# Substitutions in a minibinder against a rotifer glutathione S-transferase domain protein

The binder covers a mostly helical surface of the glutathione S-transferase C-terminal domain-containing protein from Rotaria magnacalcarata. Leucine and aromatic side chains make up much of this surface, with polar and charged groups among them. The binder, 66 residues long, lays its third helix along the site and adds contacts from its first two helices and its loops.

Target sequence: MKKNPTNPLARKFQNGLNSLNSLVRKSSTSFYYDQPEPTIADYFVFEAYTAARDYCRKLLPDEEDYQSLVKLKQMMRERPALANYFSKGLLFRCFTGSPKDSEYMARLATIF

Starting binder sequence: SARKMFTPAEVAEAAILMMDPDERRRFDESDDSDERIFIRALARVQLADVLIRTQMSVAEIIEALN

Modelled complex:
């Protein structure tokens, strides 16, 4: 049951990712609004897409449908400031209200 | 400073406000950890979309959503 087209939450989730992918598709820099460096908004999109793939992949189309988000994710993962964070798995636990979410947000504030 | 545009509490509040009433009810009532993770991820996708489309700060989004 990888797809549930009658599930309105799954449809809304996919529509949100489709929107985010569409808005960066034509960017020359692979960041939103052709910016040469990512902003906090690019980071939030990166975090949201990463969590979606890691925790919600059964509800997602193949990565071929999200090529621009895949590229954004790749570029963000290559940034040295974030490498230690990924190796500790902190991104996948950084949703609102957790102690690790608070630590993650504090580090994000120092980077941006 | 210019590098700090939000706090963890502001992000949490904004994400909750992104949930419509059905999503919020399911989030509050579910004892299925996978469902709560999914709804939380959905809220983050919607917040990211608003941030990108409006160029608003997280605090401005909270004010607009009440």
């Amino acid at each position: 049951m990888k797809k549930n087209p009658t599930n309105p939450l799954a449809r809304k989730f996919q529509n949100g990712l489709n929107s985010l992918n569409s808005l960066v598709r034509k960017s020359s820099t692979s960041f939103y609004y052709d910016q040469p460096e990512p902003t906090i908004a690019d980071y939030f999109v990166f975090e949201a897409y990463t969590a979606a793939r890691d925790y919600c992949r059964k509800l997602l189309p193949d990565e071929e449908d999200y090529q621009s988000l895949v590229k954004l994710k790749q570029m963000m993962r290559e940034r040295p400031a974030l490498a230690n964070y990924f190796s500790k798995g902190l991104l996948f636990r950084c949703f609102t209200g957790s102690p690790k979410d608070s630590e993650y947000m504090a580090r994000l504030a120092t980077i941006f | 400073s210019a590098r700090k545009m939000f706090t963890p509490a502001e992000v949490a509040e904004a994400a909750i406000l992104m949930m419509d009433p059905d999503e919020r009810r399911r989030f509050d009532e579910s004892d299925d950890s996978d469902e709560r993770i999914f709804i939380r991820a959905l809220a983050r996708v919607q917040l990211a979309d608003v941030l990108i489309r409006t160029q608003m700060s997280v605090a401005e989004i909270i004010e607009a959503l009440n």

All structures and effects on binding described here are computed predictions, and none has been measured. Each variant makes one substitution in the template, meaning the best-ranked binder so far, and replaces that template only if it ranks higher.

1. L51I, late in the third helix, is predicted to be helpful. Leucine rests against target Phe44, while isoleucine keeps that contact and also reaches target Ala41. The branched side chain may fit this nonpolar patch better, although the whole binder shifts, so the gain need not be local. Ile51 enters the template.

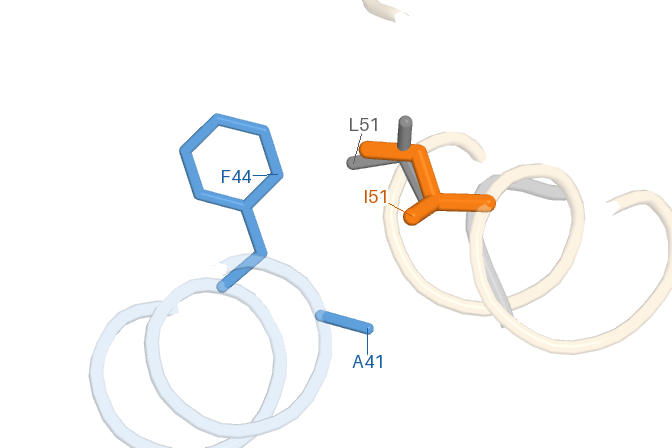
L51I beside target Ala41 and Phe44, with the old side chain in gray, the new one in orange and target residues in blue. The close-ups each come from a single predicted structure, whose polar contacts are dashed; the text counts only contacts that most of the models share.

2. I52W, at the next position, ranks lower. Isoleucine sits among target Tyr32, Tyr33, Ala41 and Val45, with a backbone hydrogen bond to Tyr33. Tryptophan reaches target Leu23, Val24 and Phe31 but gives up Ala41 and Tyr33, including the hydrogen bond. The large ring probably cannot settle where isoleucine does.

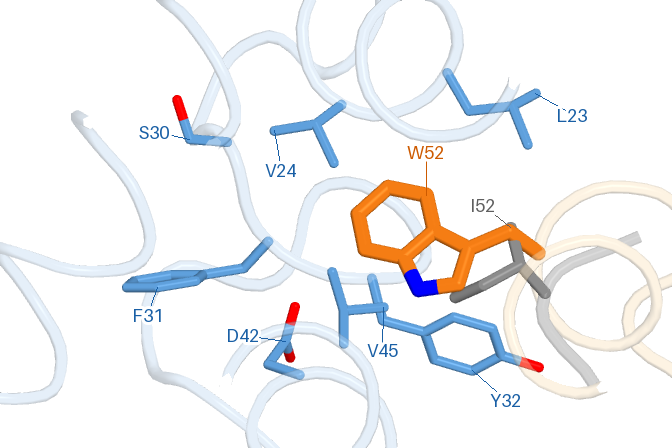
I52W among target residues including Leu23, Val24, Phe31, Tyr32 and Val45.

3. R26N, in the second helix, is predicted to be very harmful. Arginine lies against target Leu9, and with asparagine the binder can no longer be placed reliably on the target. That contact seems too small to explain so large a drop, so arginine may also support the binder's own fold.

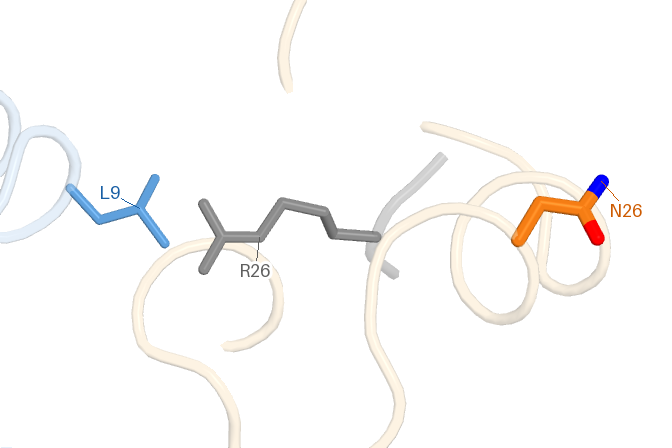
R26N near target Leu9, with the variant laid onto the template's pose.

4. Q46N shortens a side chain in the middle of the third helix and ranks lower. Glutamine only grazes target Lys12, and asparagine has no consistent partner. Binder Pro8 also loses target Ala106. With so little direct contact at stake, asparagine's weaker tendency to form a helix is a plausible cause.

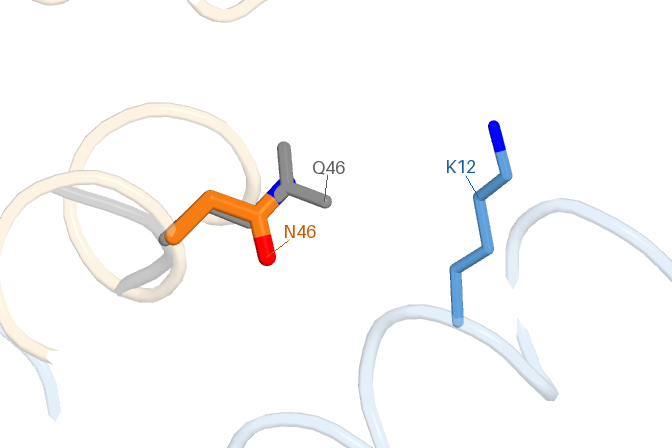
Q46N beside target Lys12.

5. E23A, in the second helix, is predicted to be harmful. Glutamate lies against target Leu9 and Lys12 and forms a salt bridge with the lysine, whereas alanine only brushes Leu9. Elsewhere, binder Leu42 and Arg44 gain contacts while Phe6 and Arg53 lose some. The missing charge pair is the likeliest cost.

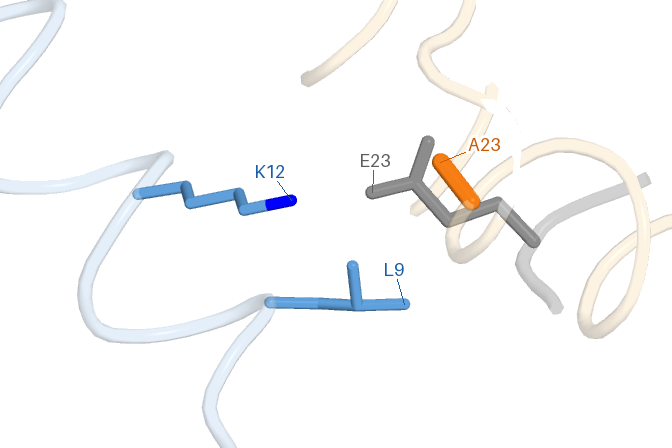
E23A with target Leu9 and Lys12.

6. R44Y, in the third helix, is predicted to be harmless. Arginine forms a salt bridge with target Glu47 and leans on target Phe95. Tyrosine gives up the bridge, keeps Phe95 and adds target Phe44, so aromatic packing may make up for the lost charge pair. The template keeps Arg44.

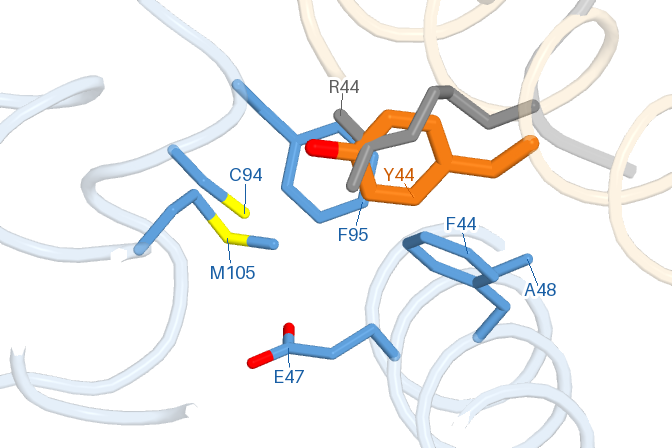
R44Y among target residues including Phe44, Glu47 and Phe95.

7. With I51R, the binder ranks lower. Arginine retains target Phe44 and makes a backbone hydrogen bond to target Tyr33, but loses isoleucine's contact with target Ala41. Neighbouring binder Ile52 picks up target Leu20. A long, charged side chain appears less suited to this nonpolar patch than a compact, branched one.

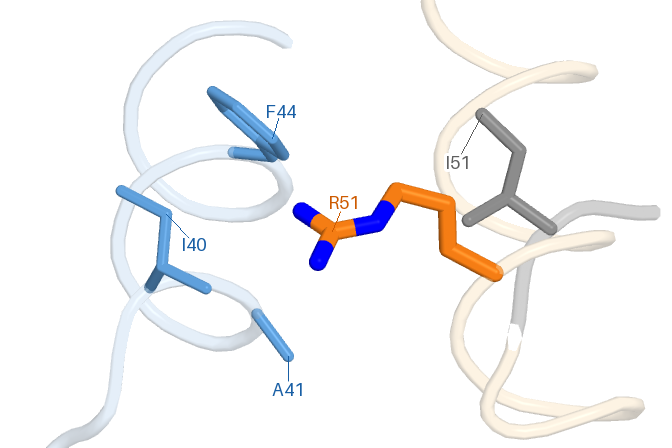
I51R beside target Ile40, Ala41 and Phe44.

8. R44Q ranks about level with the template. Glutamine replaces the salt bridge to target Glu47 with a hydrogen bond and keeps target Phe95. It also touches target Phe44 and hydrogen-bonds to that residue's backbone. Taken with the tyrosine variant, this suggests that positive charge is dispensable here. Arg44 stays, since nothing is gained.

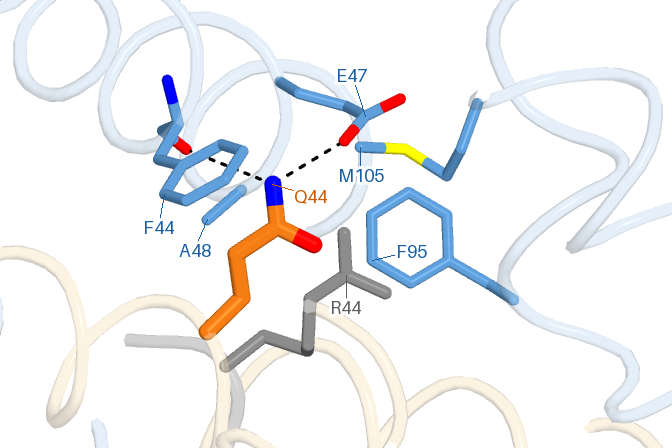
R44Q with target Phe44, Glu47, Ala48, Phe95 and Met105.

9. L42Y, in the third helix, ranks far lower. Leucine fits against target Lys12 and Phe13, but the tyrosine variant has no dependable bound arrangement from which to read contacts. The likely inference is that a rigid aromatic ring needs more room than these facing helices leave.

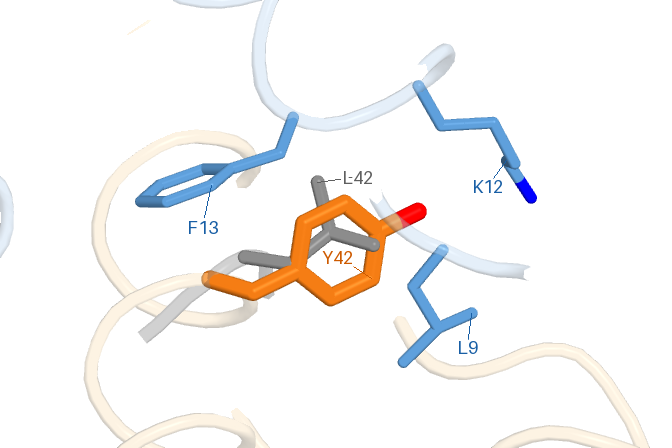
L42Y with target Leu9, Lys12 and Phe13.

10. D20N, in the loop before the second helix, is predicted to be harmful. Aspartate forms a salt bridge with target Lys12, which asparagine hardly reaches. The two side chains are nearly the same size and shape, so the comparison points to the negative charge as the useful feature.

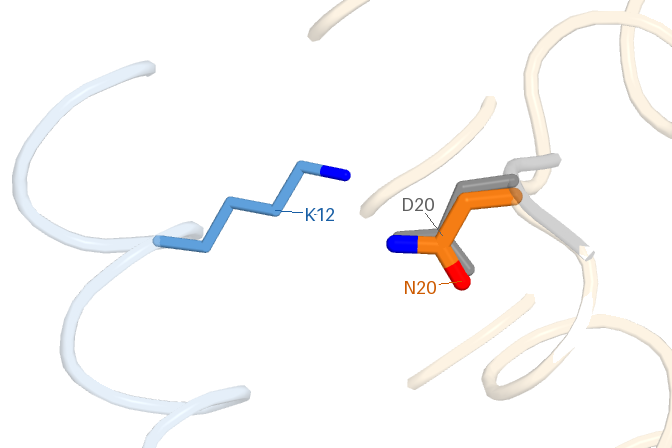
D20N beside target Lys12.

11. F6P, in the loop before the first helix, ranks higher. Phenylalanine touches target Ile40, Phe44 and Ala109, and proline keeps only Ile40. Binder Pro8 also loses target Ala106. These losses do not explain a gain, but proline restricts the backbone and may hold the loop in a favorable shape. Pro6 joins Ile51 in the template.

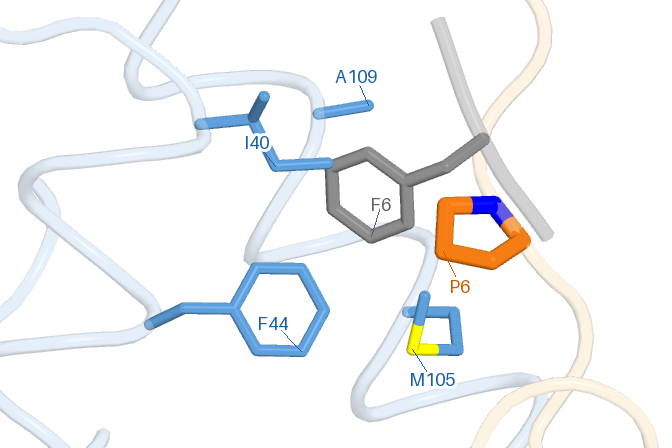
F6P with target Ile40, Phe44, Met105 and Ala109.

12. Q55G, in the loop after the third helix, is predicted to be harmless. Glutamine rests on target Tyr33, while glycine makes no lasting contact. Elsewhere, binder Ile37 gains target Thr96, and binder Glu23 and Phe38 lose some packing. The side chain at this edge appears to contribute little. Gln55 is retained.

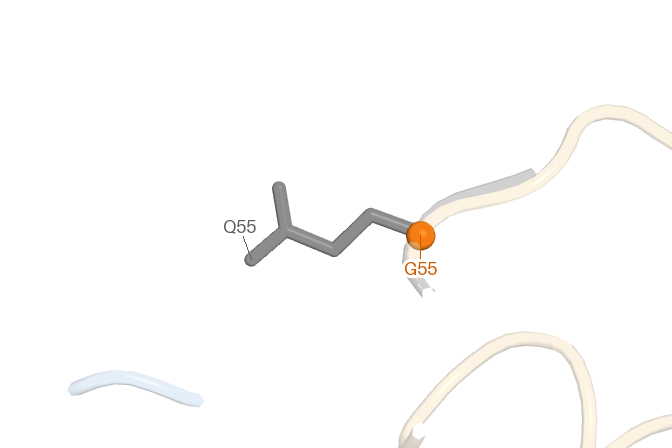
Q55G with the template laid onto the variant's pose and no target residue near enough to draw.

13. L42W is predicted to be very harmful. Tryptophan keeps leucine's contacts with target Lys12 and Phe13 and adds Leu9. Further along the helix, however, binder Ala48 loses target Leu20 and binder Asp49 loses its hydrogen bond to target Ser19. As with tyrosine, bulk seems to be the problem, perhaps levering the helix away from the surface.

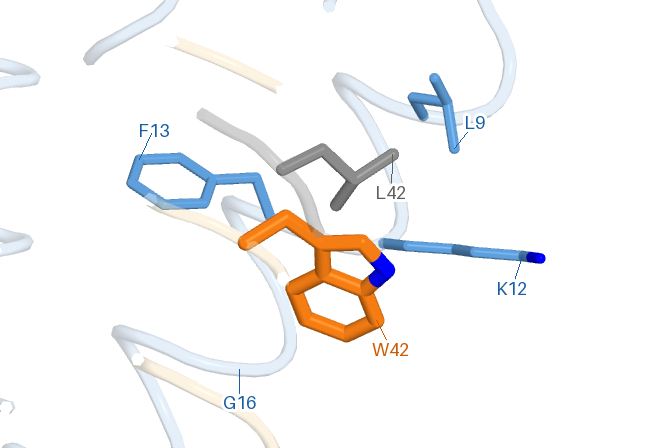
L42W with target Leu9, Lys12, Phe13 and Gly16.

14. The P6I variant ranks lower. Both side chains touch target Ile40, and binder Val11 even gains target Met105, so the contacts do not account for the drop. Proline now outranks both an aromatic and an aliphatic residue here, which supports a role for backbone shape.

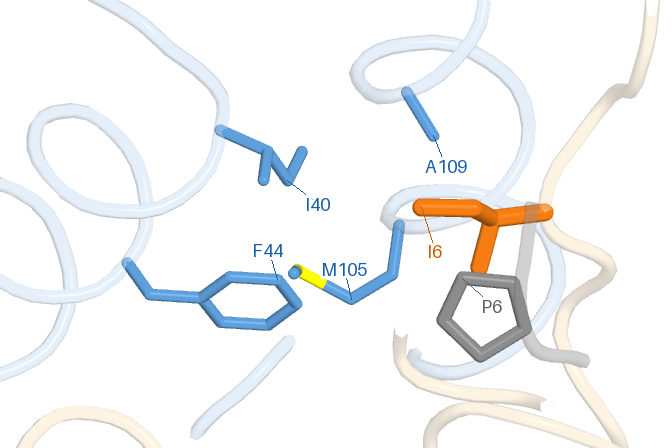
P6I with target Ile40, Phe44, Met105 and Ala109.

15. R26W ranks far lower. In this template arginine only skims target Leu9. Tryptophan makes fuller contact with it, and binder Leu42 reaches it too, which leaves the loss unexplained by contacts. Since both a small polar residue and a large aromatic one fare badly, arginine's charge or its role within the binder may be what matters.

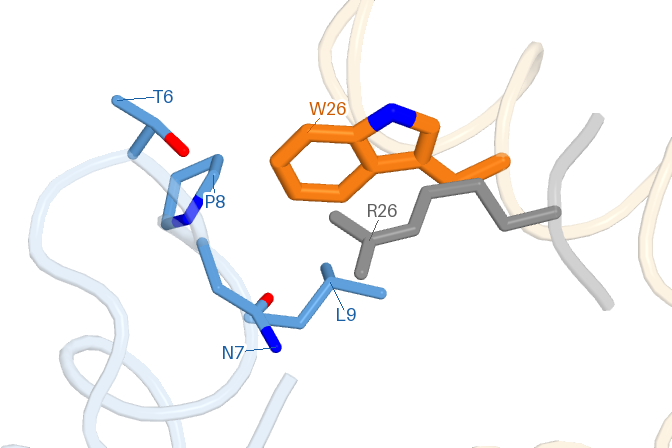
R26W near target Thr6, Asn7, Pro8 and Leu9.

16. F38Q, early in the third helix, is predicted to be very helpful. Phenylalanine contacts target Leu9, Phe13, Cys56 and Leu59, and glutamine keeps only Cys56 and Leu59. The wider interface also adjusts. Binder Arg3 gains a hydrogen bond to target Gln35 and contact with Thr39, and binder Leu42 gains target Leu9. Binder Pro6, Ala41 and Ala48 lose target Ile40, Phe13 and Leu20, respectively. A slimmer, flexible side chain may relieve crowding and let the binder settle differently. Gln38 is carried forward with Pro6 and Ile51.

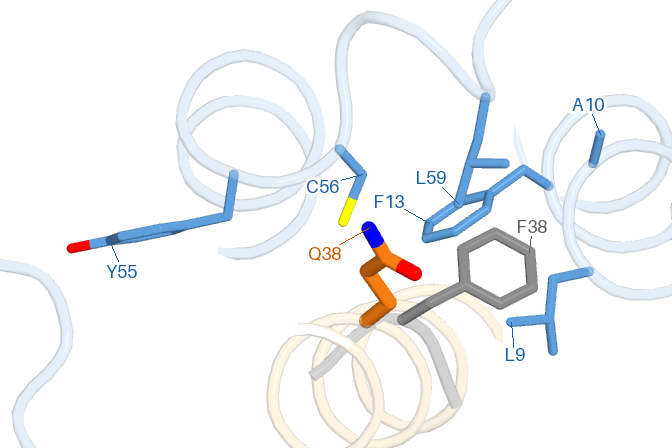
F38Q among target residues including Leu9, Phe13, Cys56 and Leu59.

17. With E23L, the design ranks far lower. Glutamate's contact with target Leu9 and salt bridge to target Lys12 give way to glancing contacts with both. Binder Arg3 loses its hydrogen bond to target Gln35, although binder Ile51 regains target Phe44. As with alanine, a nonpolar side chain appears unable to stand in for the charge pair.

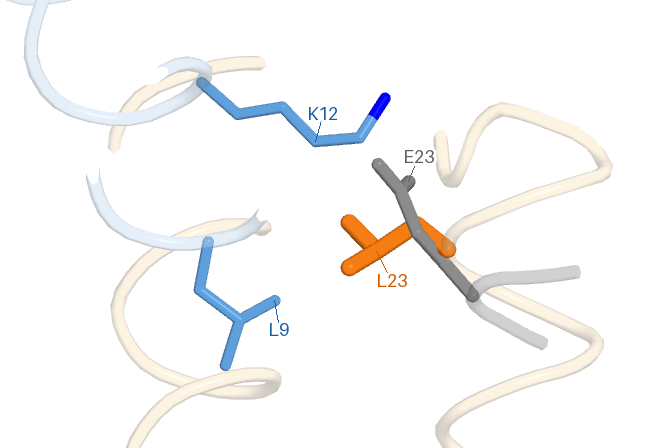
E23L near target Leu9 and Lys12, with the template laid onto the variant's pose.

18. D49M, in the third helix, is predicted to be harmful. Aspartate hydrogen-bonds to target Ser19 and touches Leu20, while methionine spreads over target Ser19, Leu20 and Leu23 without that bond. Binder Arg3 loses target Gln35 and Thr39, binder Ile52 loses target Leu20, and binder Ile51 regains target Phe44. The extra nonpolar contact probably does not repay the lost hydrogen bonds.

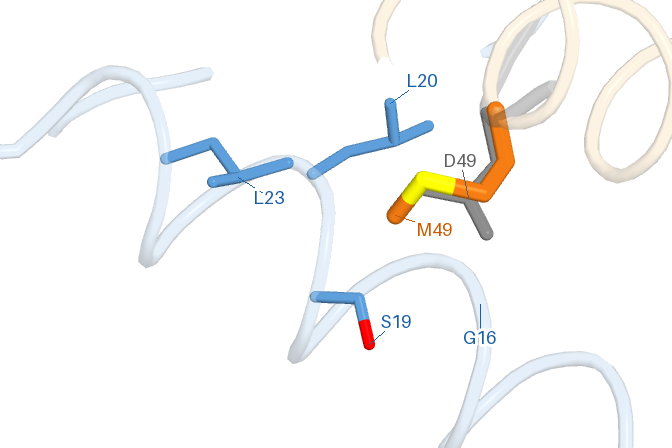
D49M with target Gly16, Ser19, Leu20 and Leu23.

19. D20E leaves the ranking essentially unchanged. Glutamate preserves aspartate's salt bridge to target Lys12, and binder Ala41 regains target Phe13. Set beside the asparagine variant, this suggests that the loop tolerates extra length as long as the charge remains. The template keeps Asp20.

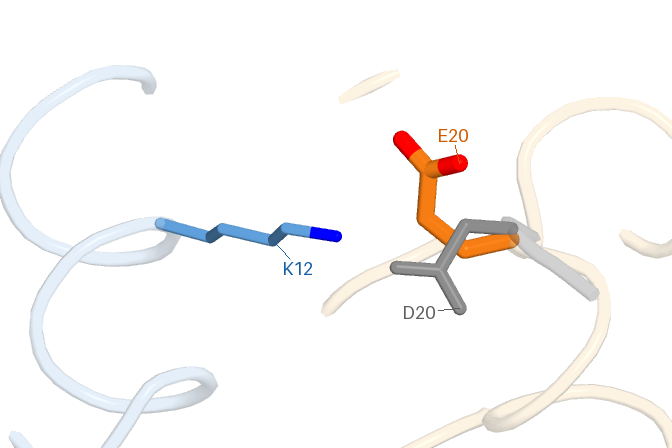
D20E beside target Lys12.

The best design of the series is variant 16, which carries F6P, F38Q and L51I. It ranks far higher than the starting binder, and its interface is predicted with confidence.

Final binder sequence: SARKMPTPAEVAEAAILMMDPDERRRFDESDDSDERIQIRALARVQLADVIIRTQMSVAEIIEALN

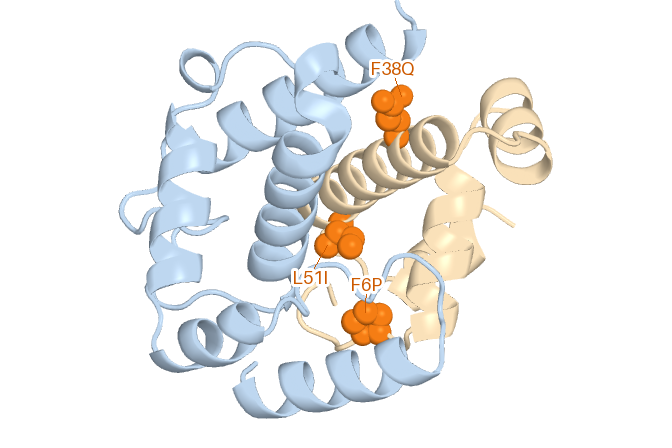
The whole final complex, with the target in pale blue, the binder in pale orange and side chains that differ from the start as orange spheres.

Against this target, the predictions favor a central helix with moderately sized aliphatic side chains. Binder Leu42 covers target Leu9, Lys12 and Phe13, while binder Ile52 sits among target Leu20, Leu23, Tyr32, Ala41 and Val45. Between them, binder Val45 is well embedded but untested. Glutamine is strongly preferred to phenylalanine at binder position 38. Isoleucine is preferred to leucine or arginine at 51, even though it has no steady target contact in the final model.

Around that core, the predictions favor acidic side chains at binder positions 20 and 23 to pair with target Lys12, and aspartate at 49 to hydrogen-bond with target Ser19. They also favor binder Pro6 and Arg26, and Gln46 over asparagine, for reasons that may lie in the binder's own conformation. Binder position 44 accepts arginine, tyrosine or glutamine, and 55 tolerates glycine. The changes they disfavor are large aromatic rings at 26, 38, 42 and 52, removal of either acid facing the target lysine, and trading the polar partners at 23 or 49 for hydrophobic side chains.